A glutamine in a loop, with tyrosines close by on either side, marks the site studied here on a Plectrovirus-related protein from Spiroplasma. The sequence shown may be a single domain.

Target: MVINNKNCSYVIDNSDNTVFISGNPKKSYLFPLFITEQKQIFFIRMISIFPKSDEKNYVEILNWNEIEKLKKTTYIRFDKNKNDIHSKWEYKIKKYEYIYDEKIEQYREEILRKALKCIYIQPIYYKYINEELEKIKK

The starting design is a 74-residue minibinder with three helices: NLLGLSKEELEAIIEYLKYILHQLWDELYRANGAEGEVYSYEESKRRTKTPEAKRIRREIDIVQDIIEYLMDQL

Computed backbone of the complex, before any changes:
């Protein structure tokens, strides 16, 4: 997806200070789902916590050890905890680290198609996700 | 399945409930005065303040739980 004139597979927010557990700041790994006409970007979190045994709506990124910035097995989860999808204005993420990785790009279609099947997202998102899927088919 | 329904019957009910769910989201947007806006789920929660909007939000949660249960029967 193009963000701030850059091809972007995911972003890293190195300034996420929500928790200091061991004296190290936490990083947020964010997968961009779509961008609106007003330049608001909607993200889903990329997480390293193993999905619960009954959780079915996730994508596992198995080649994480070939992806320089990902240090653990990584998941994108679509569950009823609706907190994994959030948004930022494009101008507010200028300090984020933008990563383009072809190995992550191979999952983009699967992630977007699973988002369309998710009953926990707002229906207004469906048109934007479909627009992103049409870009991939080209 | 545990409900004694055919696959076709379950799928038809699920599709109807998805339709209802979409209508409930539209009603919530209207109740919050937010028609045509795109905002995060957390912003939707912050904007849901009136008793009517909170009732609609609870109805959305209930319908989502029912759909999830029915999908698990497939």
């Amino acid at each position: 997806m193009v963000i701030n004139n850059k091809n972007c597979s995911y972003v890293i927010d190195n300034s996420d200070n929500t928790v200091f557990i061991s004296g190290n700041p936490k990083k947020s790994y964010l997968f961009p789902l779509f961008i609106t006409e007003q330049k608001q970007i909607f993200f889903i979190r990329m997480i390293s916590i193993f999905p619960k045994s009954d959780e079915k709506n996730y994508v596992e990124i198995l080649n994480w050890n070939e992806i320089e910035k990902l240090k653990k097995t990584t998941y994108i989860r679509f569950d009823k905890n609706k907190n994994d999808i959030h948004s930022k204005w494009e101008y507010k993420i200028k300090k984020y680290e933008y990563i383009y990785d072809e190995k992550i790009e191979q999952y983009r279609e699967e992630i977007l198609r699973k988002a369309l099947k998710c009953i926990y997202i707002q229906p207004i998102y469906y048109k934007y996700i479909n627009e992103e899927l049409e870009k991939i088919k080209k | 399945n545990l409900l004694g329904l055919s696959k076709e019957e379950l799928e038809a009910i699920i599709e109807y409930l998805k339709y209802i769910l979409h209508q409930l989201w539209d009603e919530l947007y209207r109740a919050n005065g937010a028609e045509g806006e795109v905002y995060s789920y957390e912003e939707s929660k912050r904007r849901t303040k009136t008793p009517e909007a909170k009732r609609i939000r609870r109805e959305i949660d209930i319908v989502q739980d029912i759909i999830e249960y029915l999908m698990d029967q497939l």

All structures and binding outcomes here are computational estimates, and none has been measured. Each round makes one mutation in the parent, the best binder so far, and is judged against it.

## Round 1

Ser44, in the binder's second helix, grazes target Gln122. What does Ser44Gly do?

Result: It is expected to reduce affinity, so the parent stays. No reliable binding arrangement emerges; glycine's flexibility may loosen the helix.

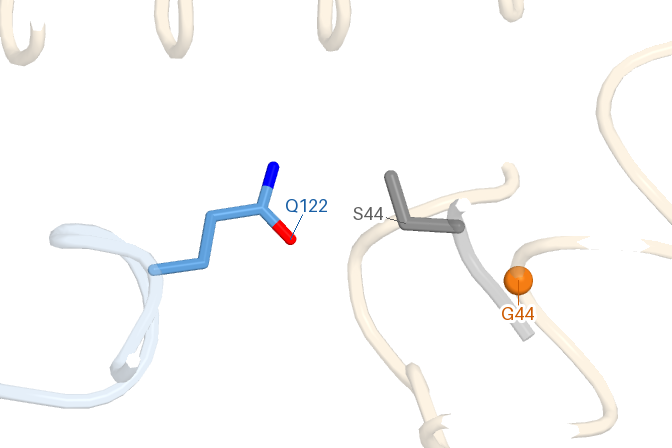
Ser44Gly beside target Gln122, with the old side chain gray, the new one orange and target residues blue. The close-ups each come from a single predicted structure, whose polar contacts are dashed; the text follows the consensus of the predictions, so the two can differ.

## Round 2

Glu42, in the same helix, brushes target Asn83. How does reversing its charge with Glu42Arg fare?

Result: The reversal is expected to enhance affinity, and this becomes the parent. Arginine makes no lasting contact, so the explanation is uncertain. Positive charge may be more welcome near target Asp84.

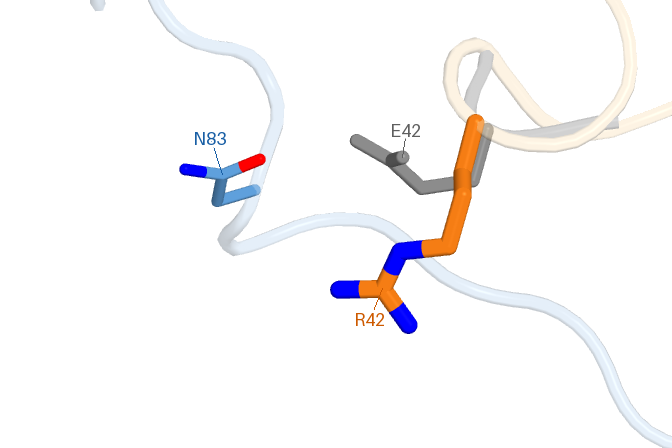
Glu42Arg near target Asn83.

## Round 3

In the binder's third helix, Gln64 hydrogen-bonds to the backbone of target Ile119 and rests against target Tyr120. What follows from Gln64Ala?

Result: Expected affinity falls sharply, and the mutation is dropped. The binder cannot be placed with confidence, probably because alanine offers neither the reach nor the hydrogen-bonding amide.

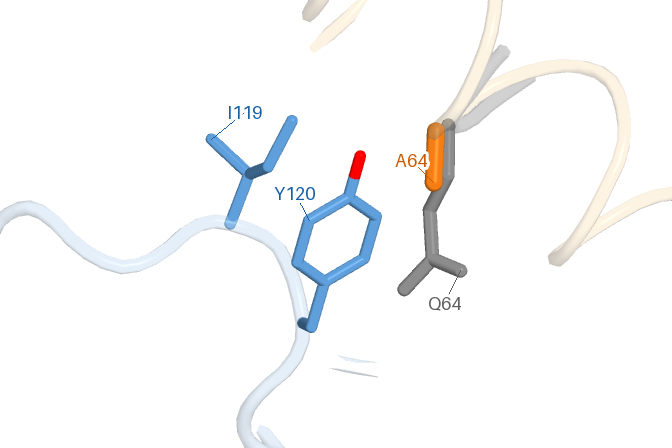
Gln64Ala with target Ile119 and Tyr120.

## Round 4

Val38, on a binder loop, nestles among target Thr36, Phe42, Ile124, Tyr125 and Tyr128. What is the effect of Val38Ala?

Result: A large reduction in affinity is expected, so valine stays. The binder shifts, with Ala38 touching target Phe42 and Tyr125 and forming backbone hydrogen bonds to target Gln40 and Tyr125. Binder Tyr29 and Tyr39 lose their bonds to target Gln122. Alanine likely underfills this hydrophobic pocket.

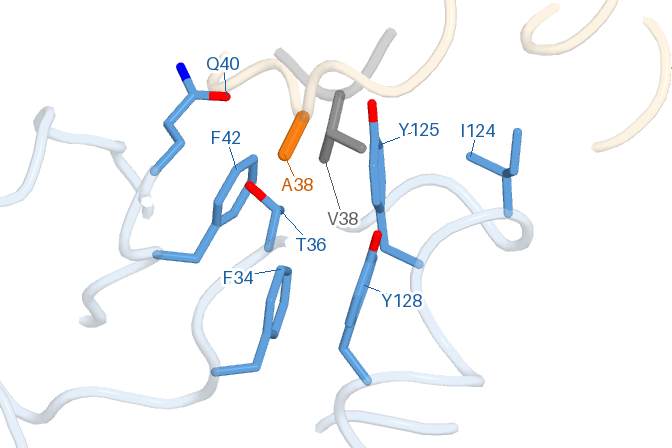
Val38Ala amid target residues including Phe42, Ile124, Tyr125 and Tyr128.

## Round 5

Binder Arg42 has no persistent partner on the target. How does Arg42Leu compare?

Result: Leucine is expected to reduce affinity and is not kept. It finds no partner either, and binder Tyr41 loses hydrogen bonds to the backbone of target Tyr120 and Ile121. Arginine's lead over both glutamate and leucine suggests that positive charge itself helps.

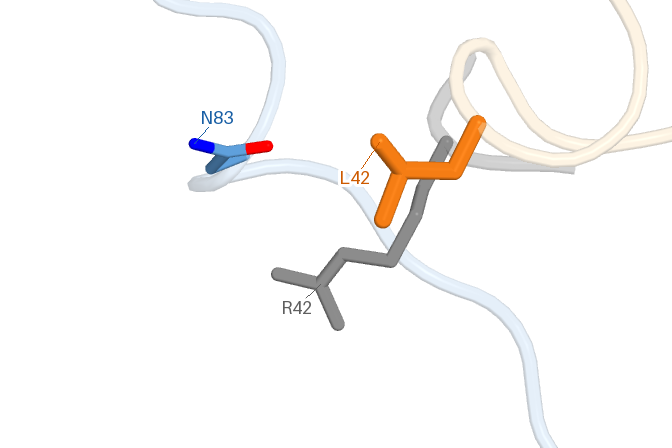
Arg42Leu near target Asn83.

## Round 6

Lys18, in the binder's first helix, makes glancing contact with target Ile119. What happens with Lys18Leu?

Result: The mutation is expected to reduce affinity greatly and is discarded. The complex has no dependable geometry. So light a contact does not explain the loss, though lysine's charge or flexibility may matter.

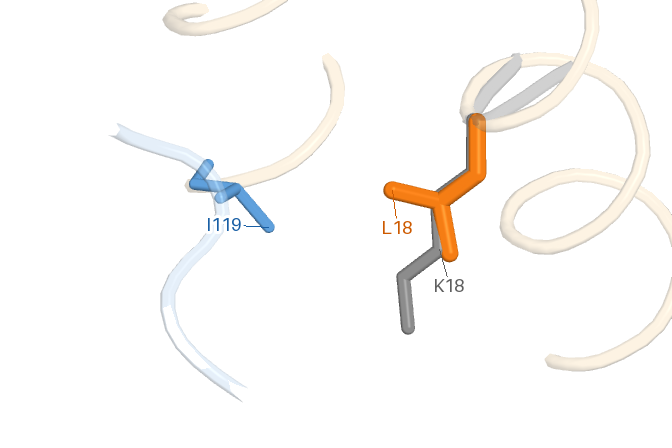
Lys18Leu near target Ile119, with the variant laid onto the parent's pose.

## Round 7

Glu68, in the binder's third helix, forms a salt bridge with target Lys80 and a hydrogen bond with target Tyr120. What does Glu68Gln bring?

Result: Enhanced affinity is expected, making this the new parent. Gln68 lies against target Ile119 and Tyr120. Binder Lys18 settles onto that isoleucine and binder Asp65 bonds to that tyrosine, while binder Tyr41 loses its contacts with target Tyr120 and Ile121. A neutral amide may suit this partly hydrophobic patch better than a charge.

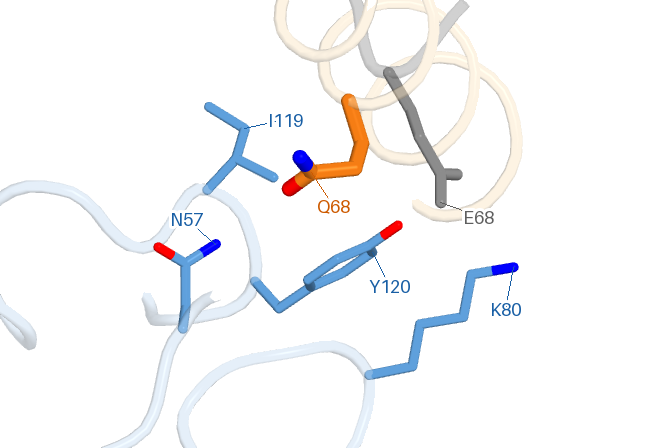
Glu68Gln with target Asn57, Lys80, Ile119 and Tyr120.

## Round 8

Binder Gln68 now leans on target Ile119 and Tyr120. How does Gln68His perform?

Result: Expected affinity declines, and glutamine stays. Histidine only skims target Asp54, Ile119 and Tyr120, and binder Lys18 and Leu21 lose their hold on target Ile119. A rigid ring probably follows this surface less well than a flexible chain.

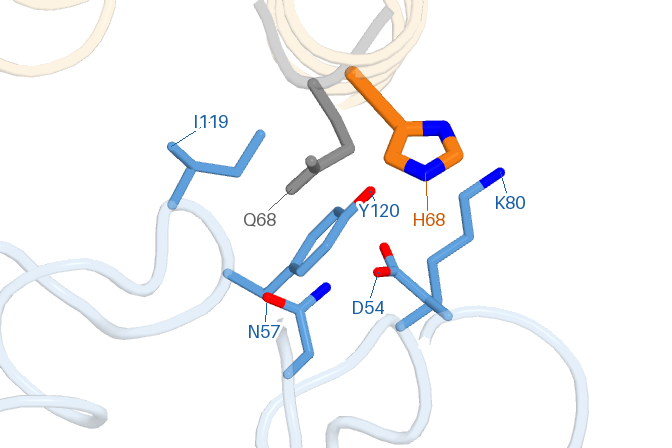
Gln68His with target residues including Asp54, Ile119 and Tyr120.

## Round 9

Trp25, in the binder's first helix, covers target Gln122 and Pro123. What comes of Trp25Gln?

Result: It is expected to reduce affinity substantially and is set aside. No trustworthy docking is found. Aromatic rings stack well against proline, and glutamine likely cannot replace that broad face.

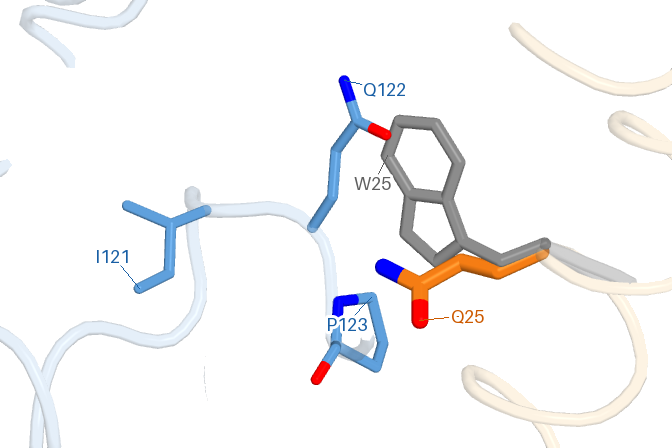
Trp25Gln near target Ile121, Gln122 and Pro123, with the variant laid onto the parent's pose.

## Round 10

Binder Val38 occupies the pocket around target Phe42, Ile124 and Tyr125. How does the longer side chain of Val38Met fare?

Result: A steep drop in affinity is expected, so the parent stands. Methionine keeps most pocket contacts, trading target Thr36 for Phe34, and binder Arg42 gains a salt bridge to target Asp84. However, binder Lys18 and Leu21 leave target Ile119. The extra length may disturb how the binder sits.

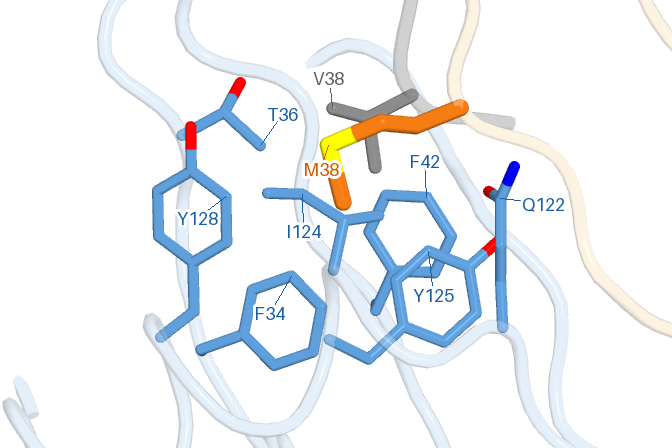
Val38Met amid target residues including Phe34, Phe42, Ile124 and Tyr125.

## Round 11

Met71, late in the binder's third helix, just reaches target Lys117. What does Met71Asn change?

Result: Asparagine is expected to reduce affinity and is not carried forward. It has no stable target contact, and binder Lys18 and Leu21 part from target Ile119. Being shorter and less suited to helices, it may support this end of the binder poorly.

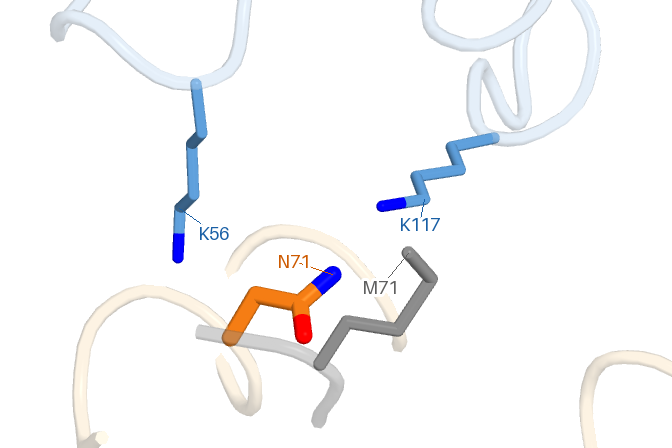
Met71Asn near target Lys56 and Lys117.

## Round 12

Ser40, in the binder's loop, makes a backbone hydrogen bond with target Gln122. What is the outcome of Ser40Pro?

Result: Expected affinity is essentially unchanged, and the parent stays. Proline touches target Phe42 and His86, perhaps making up for the lost bond. Binder Asp65 also loses its bond to target Tyr120, suggesting that this one is dispensable.

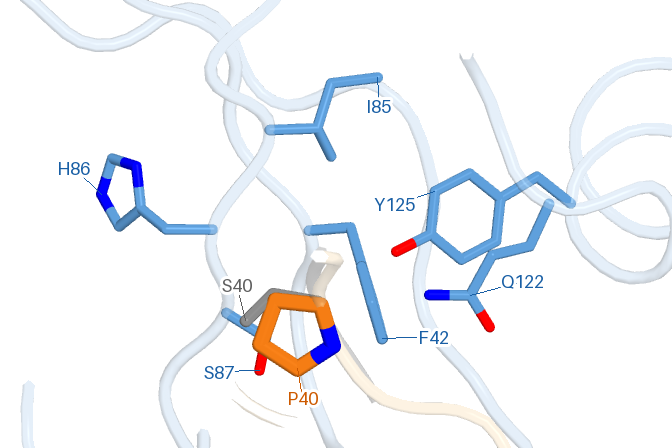
Ser40Pro with target residues including Phe42, His86 and Gln122.

## Round 13

Asp61, in the binder's third helix, has no regular contact with the target. What does Asp61Ala do?

Result: Reduced affinity is expected, so aspartate remains. Alanine makes no contact either, and binder Lys18 and Leu21 lose target Ile119, though binder His22 and Tyr29 gain packing. The contacts give no clear cause; a longer-range attraction to target Lys82 is possible.

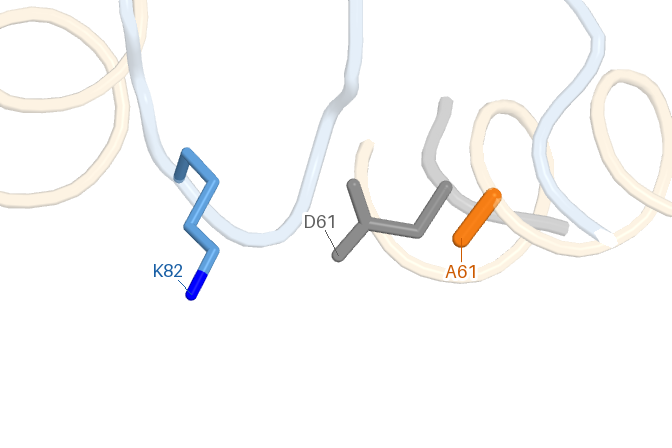
Asp61Ala near target Lys82.

## Round 14

Binder Val38 has target Phe42, Tyr125 and Tyr128 among its neighbors. How does adding an aromatic ring with Val38Phe turn out?

Result: The ring is expected to reduce affinity severely and is rejected. The binder's position becomes uncertain, plausibly through crowding. With alanine and methionine also faring poorly, the pocket seems to favor valine's compact, branched shape.

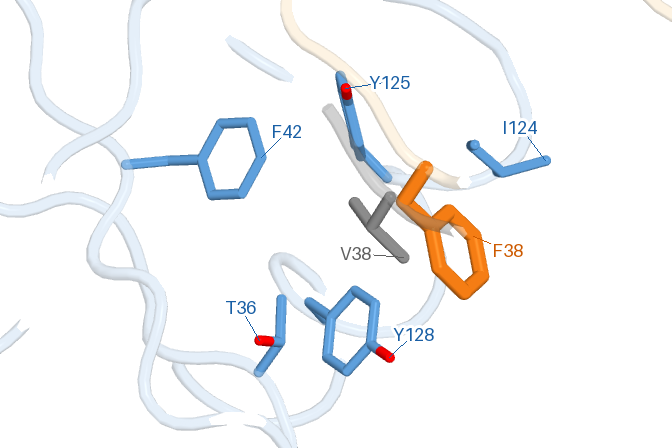
Val38Phe amid target Thr36, Phe42, Ile124, Tyr125 and Tyr128.

## Round 15

Ile20, in the binder's first helix, does not engage the target. What follows from Ile20Val?

Result: No appreciable change in affinity is expected, and the parent is retained. Valine also stays clear of the target, and the fold probably tolerates losing one carbon.

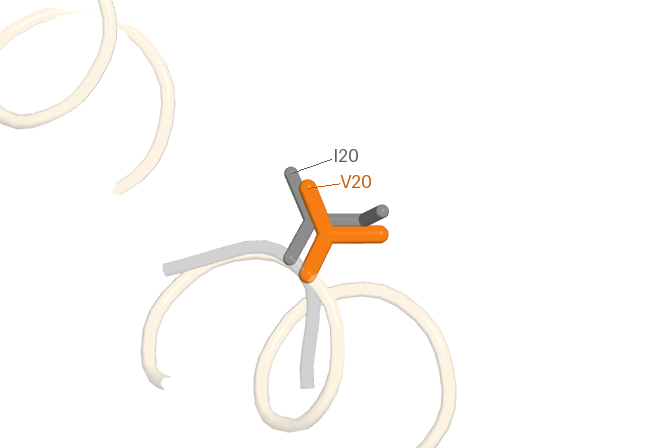
Ile20Val, with no target residue close enough to be drawn.

## Round 16

Binder Ser44 sits lightly against target Gln122. What effect does Ser44Lys have?

Result: Expected affinity is far lower, so serine stays. The binder moves, leaving Lys44 grazing target Gln40 and Trp89. Binder Val38 loses target Phe42 and Ile124, and binder Tyr29 loses its bond to target Gln122. Together with the glycine result, this suggests a need for a small side chain that still steadies the helix.

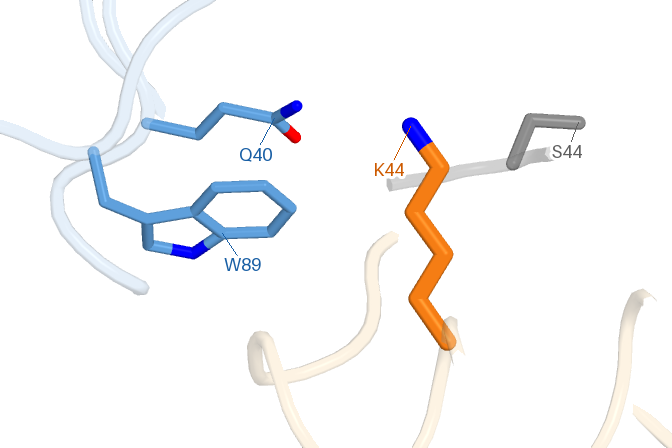
Ser44Lys near target Gln40 and Trp89, with the old binder laid onto the new pose.

## Round 17

Binder Trp25 spans target Gln122 and Pro123. How does the hydrophobic replacement Trp25Met compare?

Result: Methionine is expected to reduce affinity markedly and is dropped. It reaches only target Pro123, and binder Gln68 comes away from target Tyr120. As with glutamine, the missing feature is probably tryptophan's wide, flat ring.

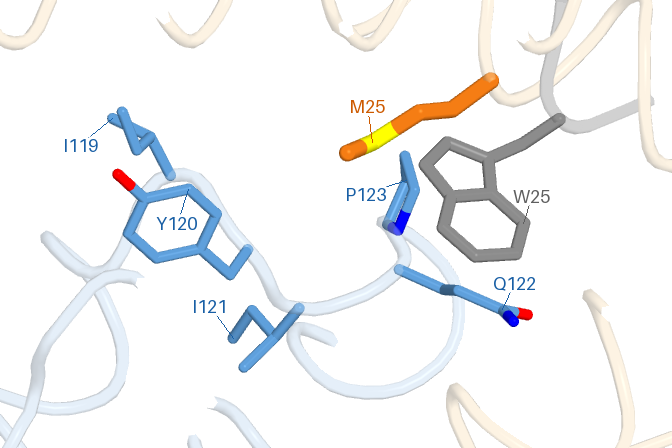
Trp25Met beside the target stretch from Ile119 to Pro123.

## Round 18

Tyr41, at the start of the binder's second helix, rests against target Lys82. What happens with Tyr41Thr?

Result: This is expected to enhance affinity greatly, and it becomes the parent. Thr41 meets target Asp84 and hydrogen-bonds to the backbone of target Ile85 through both its own backbone and its hydroxyl. Binder Val38 adds contact with target Phe34, although binder Lys18 and Leu21 release target Ile119. The smaller residue probably lets the binder draw up to the target's strand.

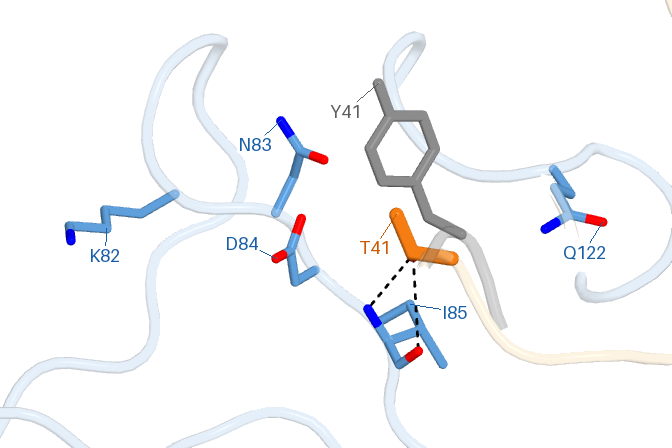
Tyr41Thr with target Lys82, Asn83, Asp84, Ile85 and Gln122.

## Round 19

His22, in the binder's first helix, lies against target Pro123 and Tyr126. What does His22Trp yield?

Result: Affinity is expected to stay about level, so histidine is kept. Tryptophan touches the same residues, suggesting that either ring covers this patch adequately.

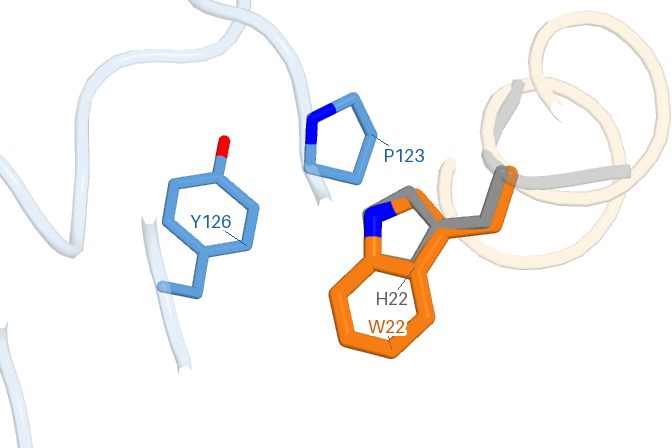
His22Trp with target Pro123 and Tyr126.

## What this target wants

The best design is the one from round 18, carrying Glu42Arg, Glu68Gln and Tyr41Thr. Its modelled interface is confident, and its expected affinity is far above that of the starting design.

Final design: NLLGLSKEELEAIIEYLKYILHQLWDELYRANGAEGEVYSTRESKRRTKTPEAKRIRREIDIVQDIIQYLMDQL

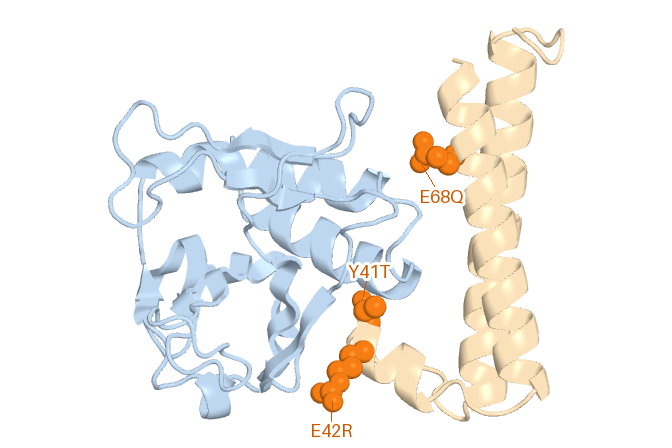
The final complex, with the target pale blue, the binder pale orange and the side chains that differ from the start as orange spheres.

The predictions favor a compact valine at binder position 38, in the pocket formed by target Phe34, Phe42, Ile124, Tyr125 and Tyr128, and a broad tryptophan at binder position 25, over target Gln122 and Pro123. Binder Tyr29 and the backbone of binder Tyr39 add hydrogen bonds to target Gln122, though neither was mutated.

They also favor a small threonine at binder position 41, bonding to the backbone of target Ile85, and neutral glutamines at binder positions 64 and 68, beside target Ile119 and Tyr120. Binder Lys18, Arg42, Ser44, Asp61 and Met71 are worth keeping despite little direct contact, while positions 20, 22 and 40 accept the substitutions tried.

The computed outcomes argue against shrinking or enlarging binder Val38, removing the ring of Trp25, truncating Gln64, or placing glycine or a long side chain at position 44.